Substitutions in a nanobody directed at a Methylocystis chagasin-domain protein

The surface that the binder covers is a group of strands, with adjoining loops and short helical segments, on the proteinase inhibitor I42 chagasin domain-containing protein from Methylocystis. The binder is a 126-residue nanobody (VHH). All structures and outcomes described here are computed, and none is measured.

Target sequence: MVREMAIAALLLASPALADETLRLRPGASTTLRLSETPSTGYTWRLDTAASAGLDHLQIVDGGHQRGKNLPGAPGQRLWTLRARTPGTATIRFAYQRPWEPDPVETRAVVVEISP

Starting binder sequence: QVQLQESGGGLVQPGSSLRLSCAASGFNFDGFSMHWVRQAPGKGPEWVSIISDDGGGTNYATSVKGRFSISRDNPSKTLYLQMNSLRPEDSAVYYCARLSNIYDGPGYKGGPFDYRGQGTQVTVSS

Co-folded model of the target and the binder:
């Protein structure tokens, strides 16, 4: 018996375009870290309009954590993600100067939440 | 809890200078970019300036560029705005602010600024 393969599933598979996929149980939390150099004016923001399924999560910006004590050295933006309900969320982040209209980099993180 | 308190406003003549301060507490001030925003009577909020968390990156609205200078002192958790060559159109309540980056449930829509203080009045009149 030959079953038809859903090739469209590979073309529709957002994980091939996601920069990271996380798996959490409801009620679990994790820290996501995104590299940034804020002295250049660039910082990560949460792009709620470009994101999907955010009602499955609580997301809190923990601010910049320094990696080294040198001016201009890169560090990490900390994001606390807490899983609320089962489902899938795609969180989109934009790396930009807030006074400029377009980001210079984007990041997509898929969060799969299941019991 | 997050608290921001502005000070240093006043009534001054055109061409004068003022230095605004913003005392921050209740969050990791050193890890956040900070902003100045102003609101004149009958107008919406106007973004004025940003400074990066370590103070190395700054920018300004075109209307204030070259006259205003933003700075911060992370040990004292204080943000500053030096305002030179003040004009009547600079009259407003000035707020320090941190941008919204929180998502917390259905129907939540973060504003353009996560937290701001009560503001300090600047009035420039001849």
């Amino acid at each position: 018996m030959v079953r038809e393969m859903a090739i469209a599933a590979l073309l529709l598979a957002s994980p091939a375009l996601a920069d990271e996929t996380l798996r959490l149980r409801p009620g679990a939390s994790t820290t996501l870290r995104l590299s940034e150099t804020p002295s250049t004016g660039y910082t990560w923001r949460l792009d709620t309009a470009a994101s999907a399924g955010l009602d499955h999560l609580q997301i809190v910006d923990g601010g910049h954590q320094r990696g080294k004590n040198l001016p201009g050295a890169p560090g990490q933006r900390l994001w606390t993600l807490r899983a609320r309900t089962p489902g899938t969320a795609t969180i989109r982040f934009a790396y930009q100067r807030p006074w400029e209209p377009d980001p210079v980099e984007t990041r997509a993180v898929v969060v799969e939440i299941s019991p | 809890q997050v608290q921001l308190q502005e000070s240093g406003g006043g009534l001054v003549q055109p061409g004068s200078s003022l230095r605004l301060s913003c005392a921050a507490s209740g969050f990791n001030f050193d890890g956040f970019s900070m902003h100045w925003v102003r609101q004149a009577p009958g107008k919406g909020p106007e973004w004025v300036s940003i400074i990066s968390d370590d103070g190395g990156g700054t920018n300004y609205a075109t209307s204030v560029k070259g006259r205003f200078s933003i700075s911060r002192d992370n040990p004292s958790k204080t943000l500053y705005l030096q305002m030179n060559s003040l004009r009547p159109e600079d009259s407003a309540v000035y707020y320090c602010a941190r941008l919204s980056n929180i998502y917390d449930g259905p129907g939540y829509k973060g504003g353009p600024f996560d937290y701001r203080g009560q503001g300090t009045q600047v009035t420039v009149s001849s």

Residues are numbered sequentially along each chain, without an antibody numbering scheme. Each mutant is made from, and compared with, the best design so far, called the template. The first template is the starting binder, which has no reliable placement on the target.

Mutant 1. The L99F substitution in CDR3 is predicted to be neutral for binding. The aromatic ring finds no lasting contact with the target, which may be why the extra hydrophobic surface brings nothing. The template keeps L99.

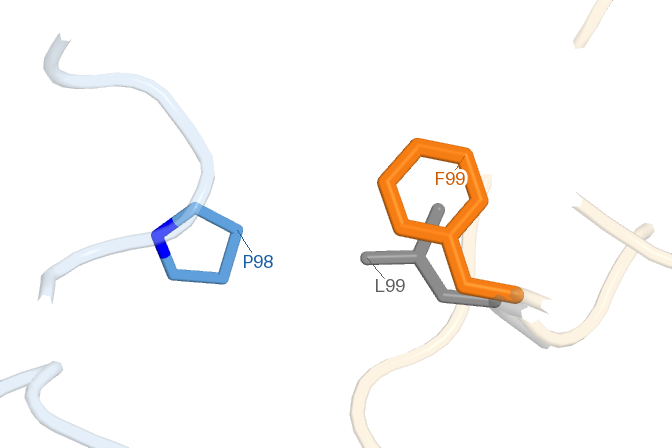
L99F near target P98, with the old side chain gray, the new one orange and target residues blue, as in all close-ups. The close-ups each come from a single predicted structure, whose polar contacts are dashed; the discussion ignores those that don't recur across predictions.

Mutant 2. Where G31T is made in CDR1, predicted affinity is essentially preserved. T31 forms a backbone-to-backbone hydrogen bond with target H64. Such a bond does not require a threonine side chain, consistent with the lack of a gain. G31 stays.

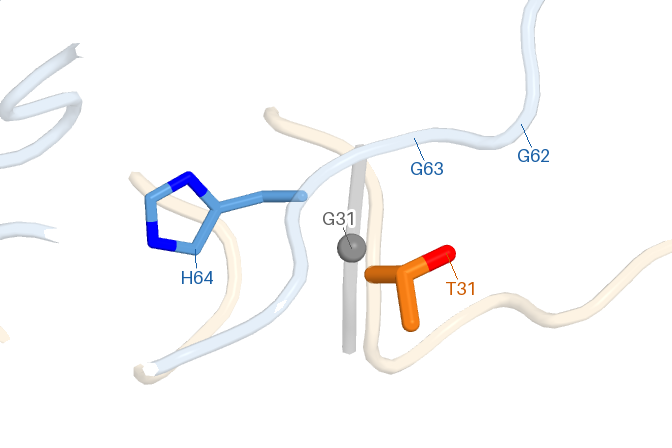
G31T beside target G62, G63 and H64.

Mutant 3. If the binder undergoes G31E, its complex with the target is expected to form less readily. Neither mutant nor template can be placed reliably, so contacts do not explain the loss. Since threonine is tolerated here, the length or charge of glutamate is a likelier cause than the removal of glycine. The substitution is dropped.

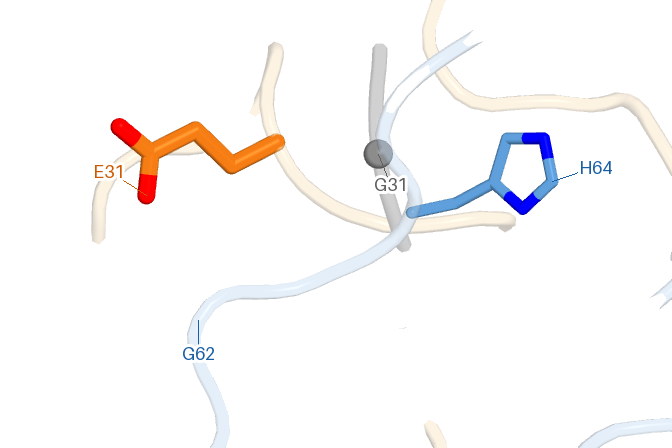
G31E beside target G62 and H64.

Mutant 4. The G57T substitution in CDR2 is computed to be stabilizing for binding. Where the template has no settled position, the mutant sets T57 against target T40, G41 and W99, with hydrogen bonds to the backbone of target S39 and G41. Threonine offers both a hydroxyl and a methyl group, which plausibly suits a patch where exposed backbone lies beside an aromatic ring. This mutant becomes the template.

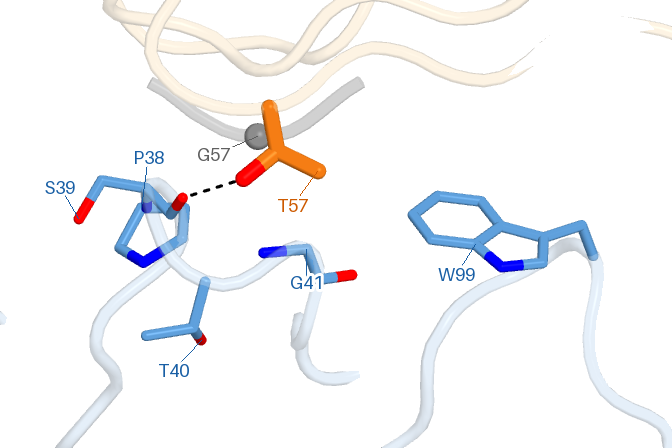
G57T with target P38, S39, T40, G41 and W99.

Mutant 5. With Y103W engineered into CDR3, the binder is predicted to be a tighter partner. Y103 rests against target T48, L54, D55 and I59, hydrogen-bonds to D55 and pairs its backbone with that of I59. W103 keeps all of this except the packing against D55, and adds a hydrogen bond to the backbone of L54. That bond and the broader ring, lying on aliphatic side chains, may account for the gain. W103 is carried forward.

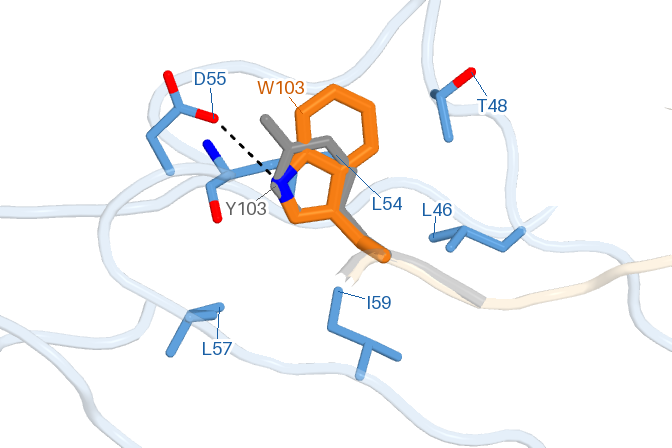
Y103W among target T48, L54, D55 and I59.

Mutant 6. Together, F32Q in CDR1, D54L in CDR2 and P106R in CDR3 are predicted to hurt binding severely. In the template, F32 lies over target D61, G62 and G63, D54 meets target S39, and P106 meets target D55. The mutant no longer docks in a dependable way. Glycines leave a flat stretch of backbone that suits an aromatic ring, so losing F32 is a plausible cause, but the three effects cannot be separated. None is kept.

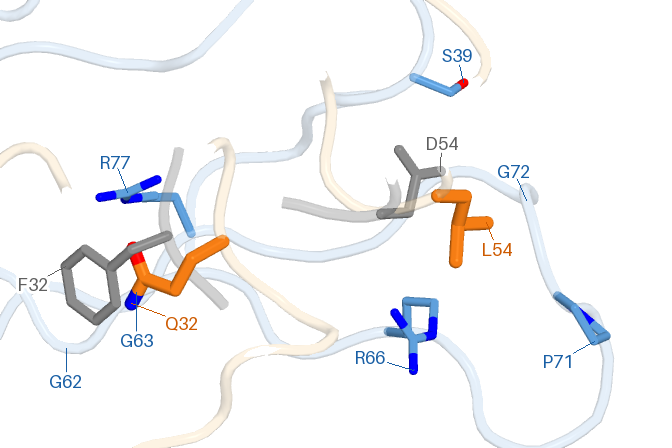
F32Q and D54L with target residues including S39, G62, G63 and R66.

Mutant 7. Where D104S is made in CDR3, predicted affinity climbs. D104 hydrogen-bonds to target Q58, whereas S104 lies against target T48 and A49 as the binder shifts position. Binder I102 now meets target L46 and W79, and the bond from binder N101 to the L46 backbone becomes a backbone pairing. Packing is lost between N101 and target D61, and between binder W47 and target W99. A small, uncharged residue may let the loop settle more easily on a surface bearing several aspartates, although the gain could belong to the whole rearrangement. S104 enters the template.

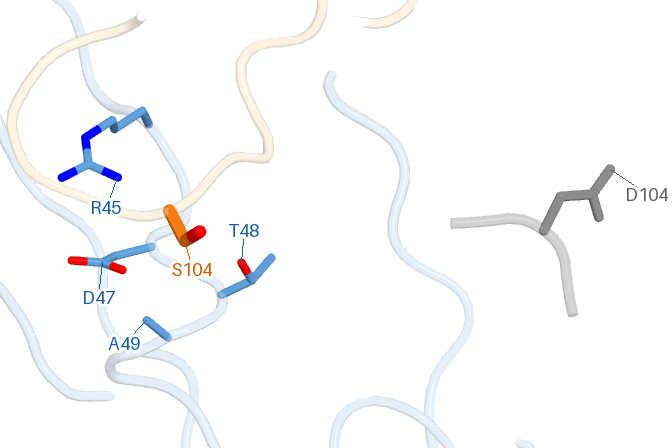
D104S near target R45, D47, T48 and A49, with the old binder superimposed on the new pose.

Mutant 8. If the binder undergoes S52P in CDR2 with S104R and G105S in CDR3, the complex is expected to form far less readily. P52 sits more firmly against target P38 and S39 than serine does. However, R104 only grazes target T48 and A49, where S104 fits closely, and S105 loses the glycine's faint contact with target R45 and D47. Binder N101 and T57 gain hydrogen bonds, but T57 loses its hold on target G41 and binder N28 its bond to target G62. A bulkier CDR3 or a stiffened CDR2 could be responsible. The template is unchanged.

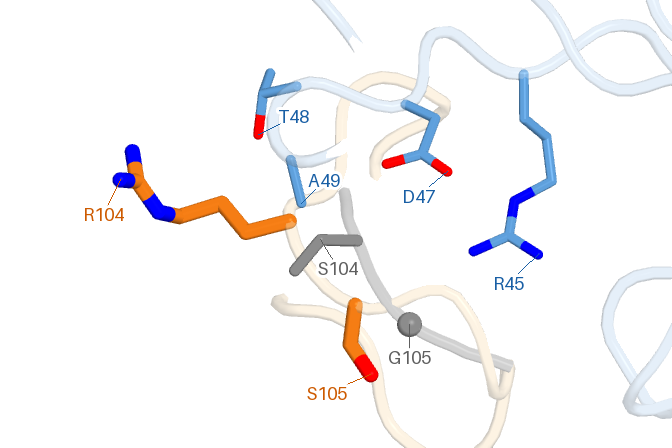
S104R and G105S near target R45, D47, T48 and A49.

Mutant 9. The combination of D54F, S104D and G105L is computed to be strongly destabilizing for binding. Binder residue 54 leaves target S39 for R66 and P71. D104 stays beside target T48 and A49, while L105 finds no stable partner. Binder N101 exchanges contacts with target R45 and D61 for hydrogen bonds to T43 and W44, and binder D30 loses its bond to target R66. Undoing D104S probably contributes, though the two new hydrophobic residues may share the cost. All three are discarded.

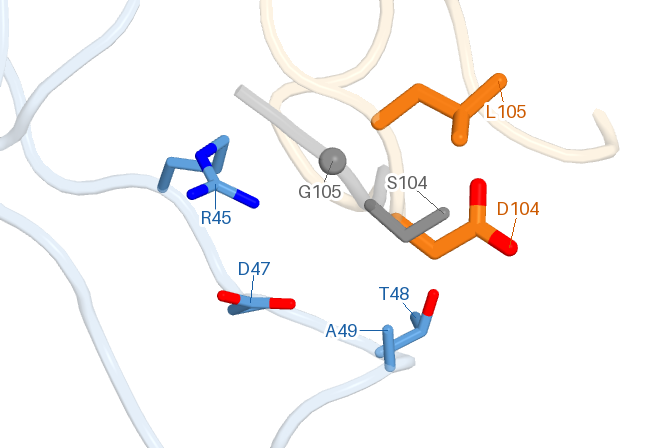
S104D and G105L near target R45, D47, T48 and A49.

Mutant 10. With N101P, W103Y and P112N engineered into CDR3, the target is predicted to find the binder a tighter partner. The binder shifts again. In the template, N101 contacts target R45, L46, D61 and W79, and W103, displaced since mutant 7, lies against target R45 and Q96 with backbone bonds to L46 and T48. Now P101 pairs its backbone with target D61, while Y103 pairs with target I59 and nestles among L46, I59, D61 and W79. Binder S104 gains bonds to the backbone of target L54 and L57, and binder I102 and Y108 lose packing contacts. Residue 112 has no persistent contact in either form. Proline may hold the loop in a shape suited to the strand edge, but no substitution is tested alone, so tyrosine is not shown to beat tryptophan. All three are carried forward.

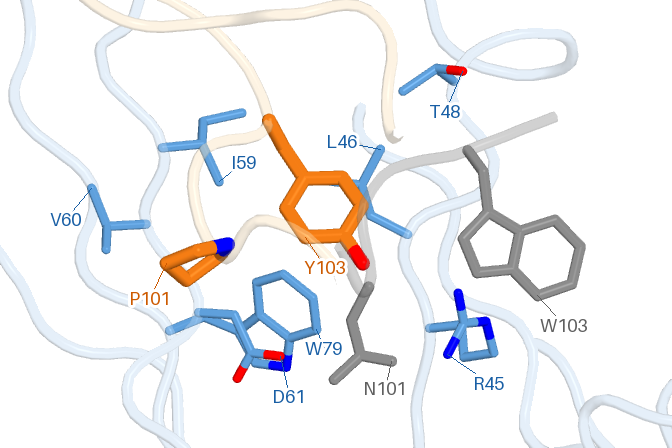
W103Y and N101P with target L46, I59, D61 and W79, the old binder superimposed on the new pose.

Mutant 11. The G56D substitution in CDR2 is predicted to be neutral for binding. G56 just brushes target S39, and D56 makes fuller contact with it. The carboxylate gains no hydrogen bond or salt bridge to the target, which may explain why the closer contact adds little. The template keeps G56.

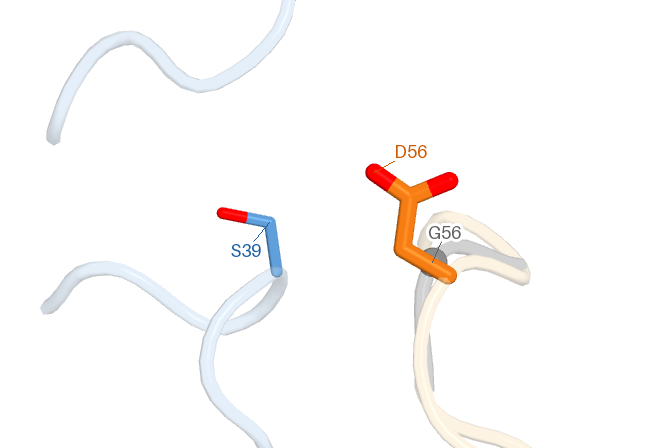
G56D beside target S39.

Mutant 12. Where D53W and D54Q are made in CDR2, modelled affinity is about preserved. D53 touches target P38 and H64 and forms a salt bridge with R66, but also sits near the like charge of target E36. W53 gives up both charge interactions and lies against target E36, T43 and H64, while residue 54 moves from target S39 to P38. Binder N28 switches its bond from target G62 to H64, G31 gains one to target R77, and T57 loses one to target S39. Gains and losses appear to cancel, and neither substitution is kept.

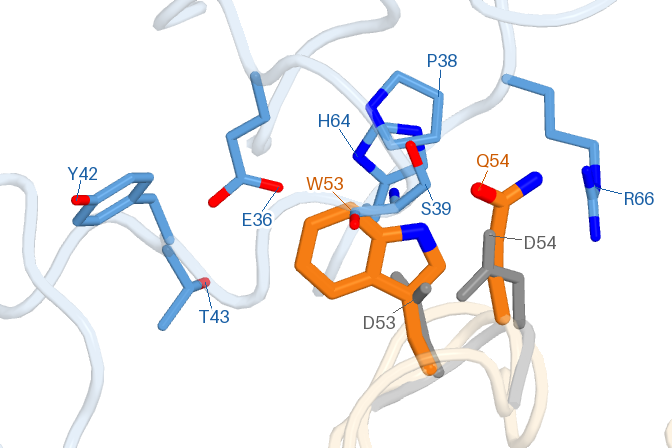
D53W and D54Q with target E36, P38, S39, T43, H64 and R66.

Mutant 13. If the binder undergoes I50L and D54Y in CDR2 with S104N in CDR3, the complex is expected to form much less readily. I50 rests on target P98 and W99, a contact that leucine fails to maintain despite its equal size. Y54 leaves target S39 for P38 and R66. N104 keeps most of the serine's contacts, including backbone pairing with target I59, but loses the side-chain bond and packing to that residue. Binder T57 also loses its bond to target S39. The fit seems to suffer in both loops, with no single cause isolated, and the template stands.

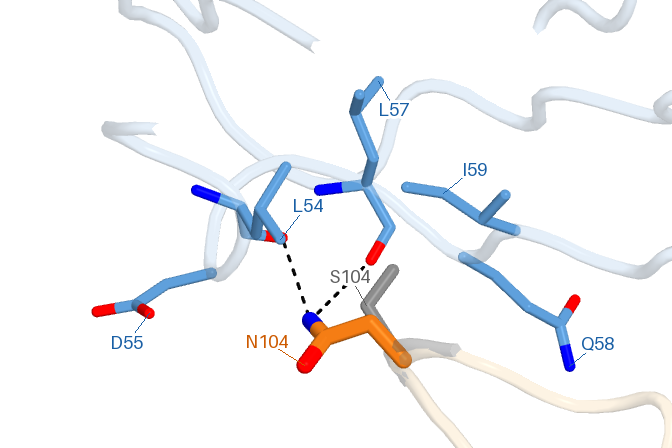
S104N with target L54, D55, L57, Q58 and I59.

Mutant 14. The CDR2 set of I50E, G56K and N59V is computed to be highly destabilizing for binding. In the template, I50 and N59 both lean on target W99, I50 also meets P98, and G56 skims target S39. The mutant has no trustworthy placement, so its contacts cannot be read. Putting a charge against nonpolar proline and tryptophan rings is a likely penalty, though the other substitutions may contribute. The set is dropped.

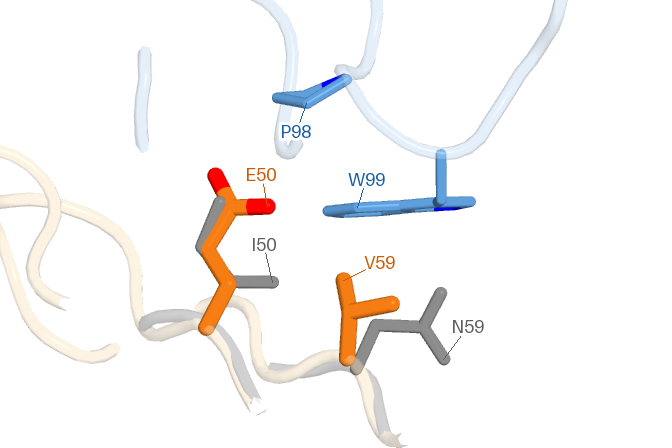
I50E and N59V near target P98 and W99, with the mutant superimposed on the template's pose.

Mutant 15. With D53T and N59H engineered into CDR2, the binder is predicted to be a tighter partner. T53 touches target P38 and H64 only lightly, and has neither the aspartate's salt bridge to target R66 nor its repulsion from E36. H59 lies against target W99, as N59 does. Relief of the repulsion or a better ring-to-ring contact could explain the gain, although removing the same charge in mutant 12 gives no net benefit. Both substitutions enter the template.

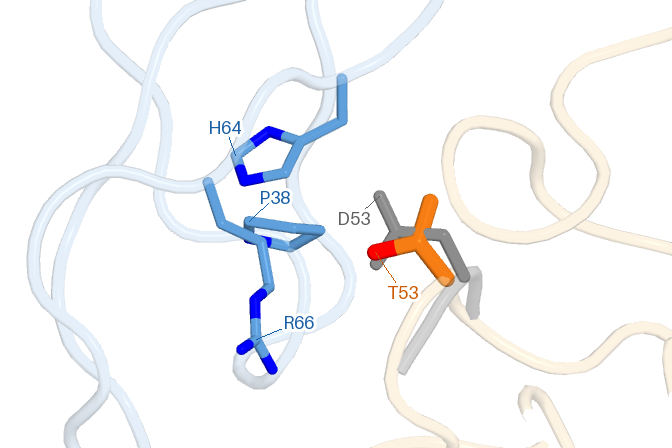
D53T with target P38, H64 and R66.

Mutant 16. The G56D substitution, made on this template, is predicted to leave binding about the same. As in mutant 11, aspartate turns a glancing contact with target S39 into a fuller one without bonding to it. The agreement suggests that this position tolerates aspartate but gains little from it. G56 stays.

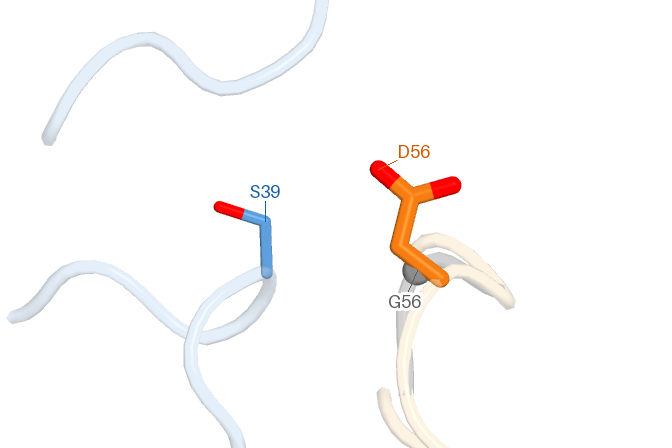
G56D next to target S39.

The best design overall is mutant 15, which is predicted to bind far better than the starting binder and has a confidently modelled interface. It carries D53T, G57T, N59H, N101P, D104S and P112N, with residue 103 back at its original tyrosine.

Final binder sequence: QVQLQESGGGLVQPGSSLRLSCAASGFNFDGFSMHWVRQAPGKGPEWVSIISTDGGTTHYATSVKGRFSISRDNPSKTLYLQMNSLRPEDSAVYYCARLSPIYSGPGYKGGNFDYRGQGTQVTVSS

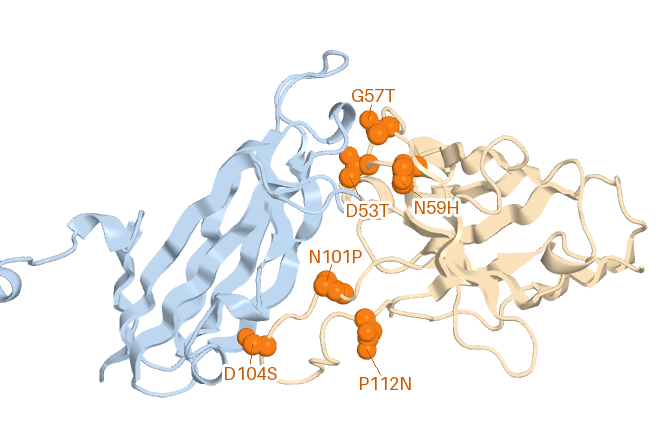
The whole final complex, with the target pale blue, the binder pale orange and side chains that differ from the start as orange spheres.

Against this target, the predictions favor a binder that hydrogen-bonds to exposed backbone and covers the nonpolar patches beside it. In CDR3, P101, Y103 and S104 pair with the target strand at I59 and D61. Position 103 suits an aromatic ring, which in the final model reaches target L46 and W79. Position 104 suits a small hydroxyl side chain that can bond to the backbone of target L54, L57 and I59.

In CDR2, the predictions favor threonine at 57 for the backbone of target S39 and G41, with isoleucine at 50 and histidine at 59 joining it around target W99. The support for H59 is shared with the small, neutral T53. In CDR1, the ring of F32 covers target D61 to G63, flanked by hydrogen bonds from binder N28 and G31.

The predictions disfavor glutamate at binder position 31 and aspartate at 104, each compared through a single substitution. They also argue against replacing F32 or I50, placing a large hydrophobic residue at 54, or enlarging residues 104 and 105, although those warnings rest on mutants with several substitutions at once.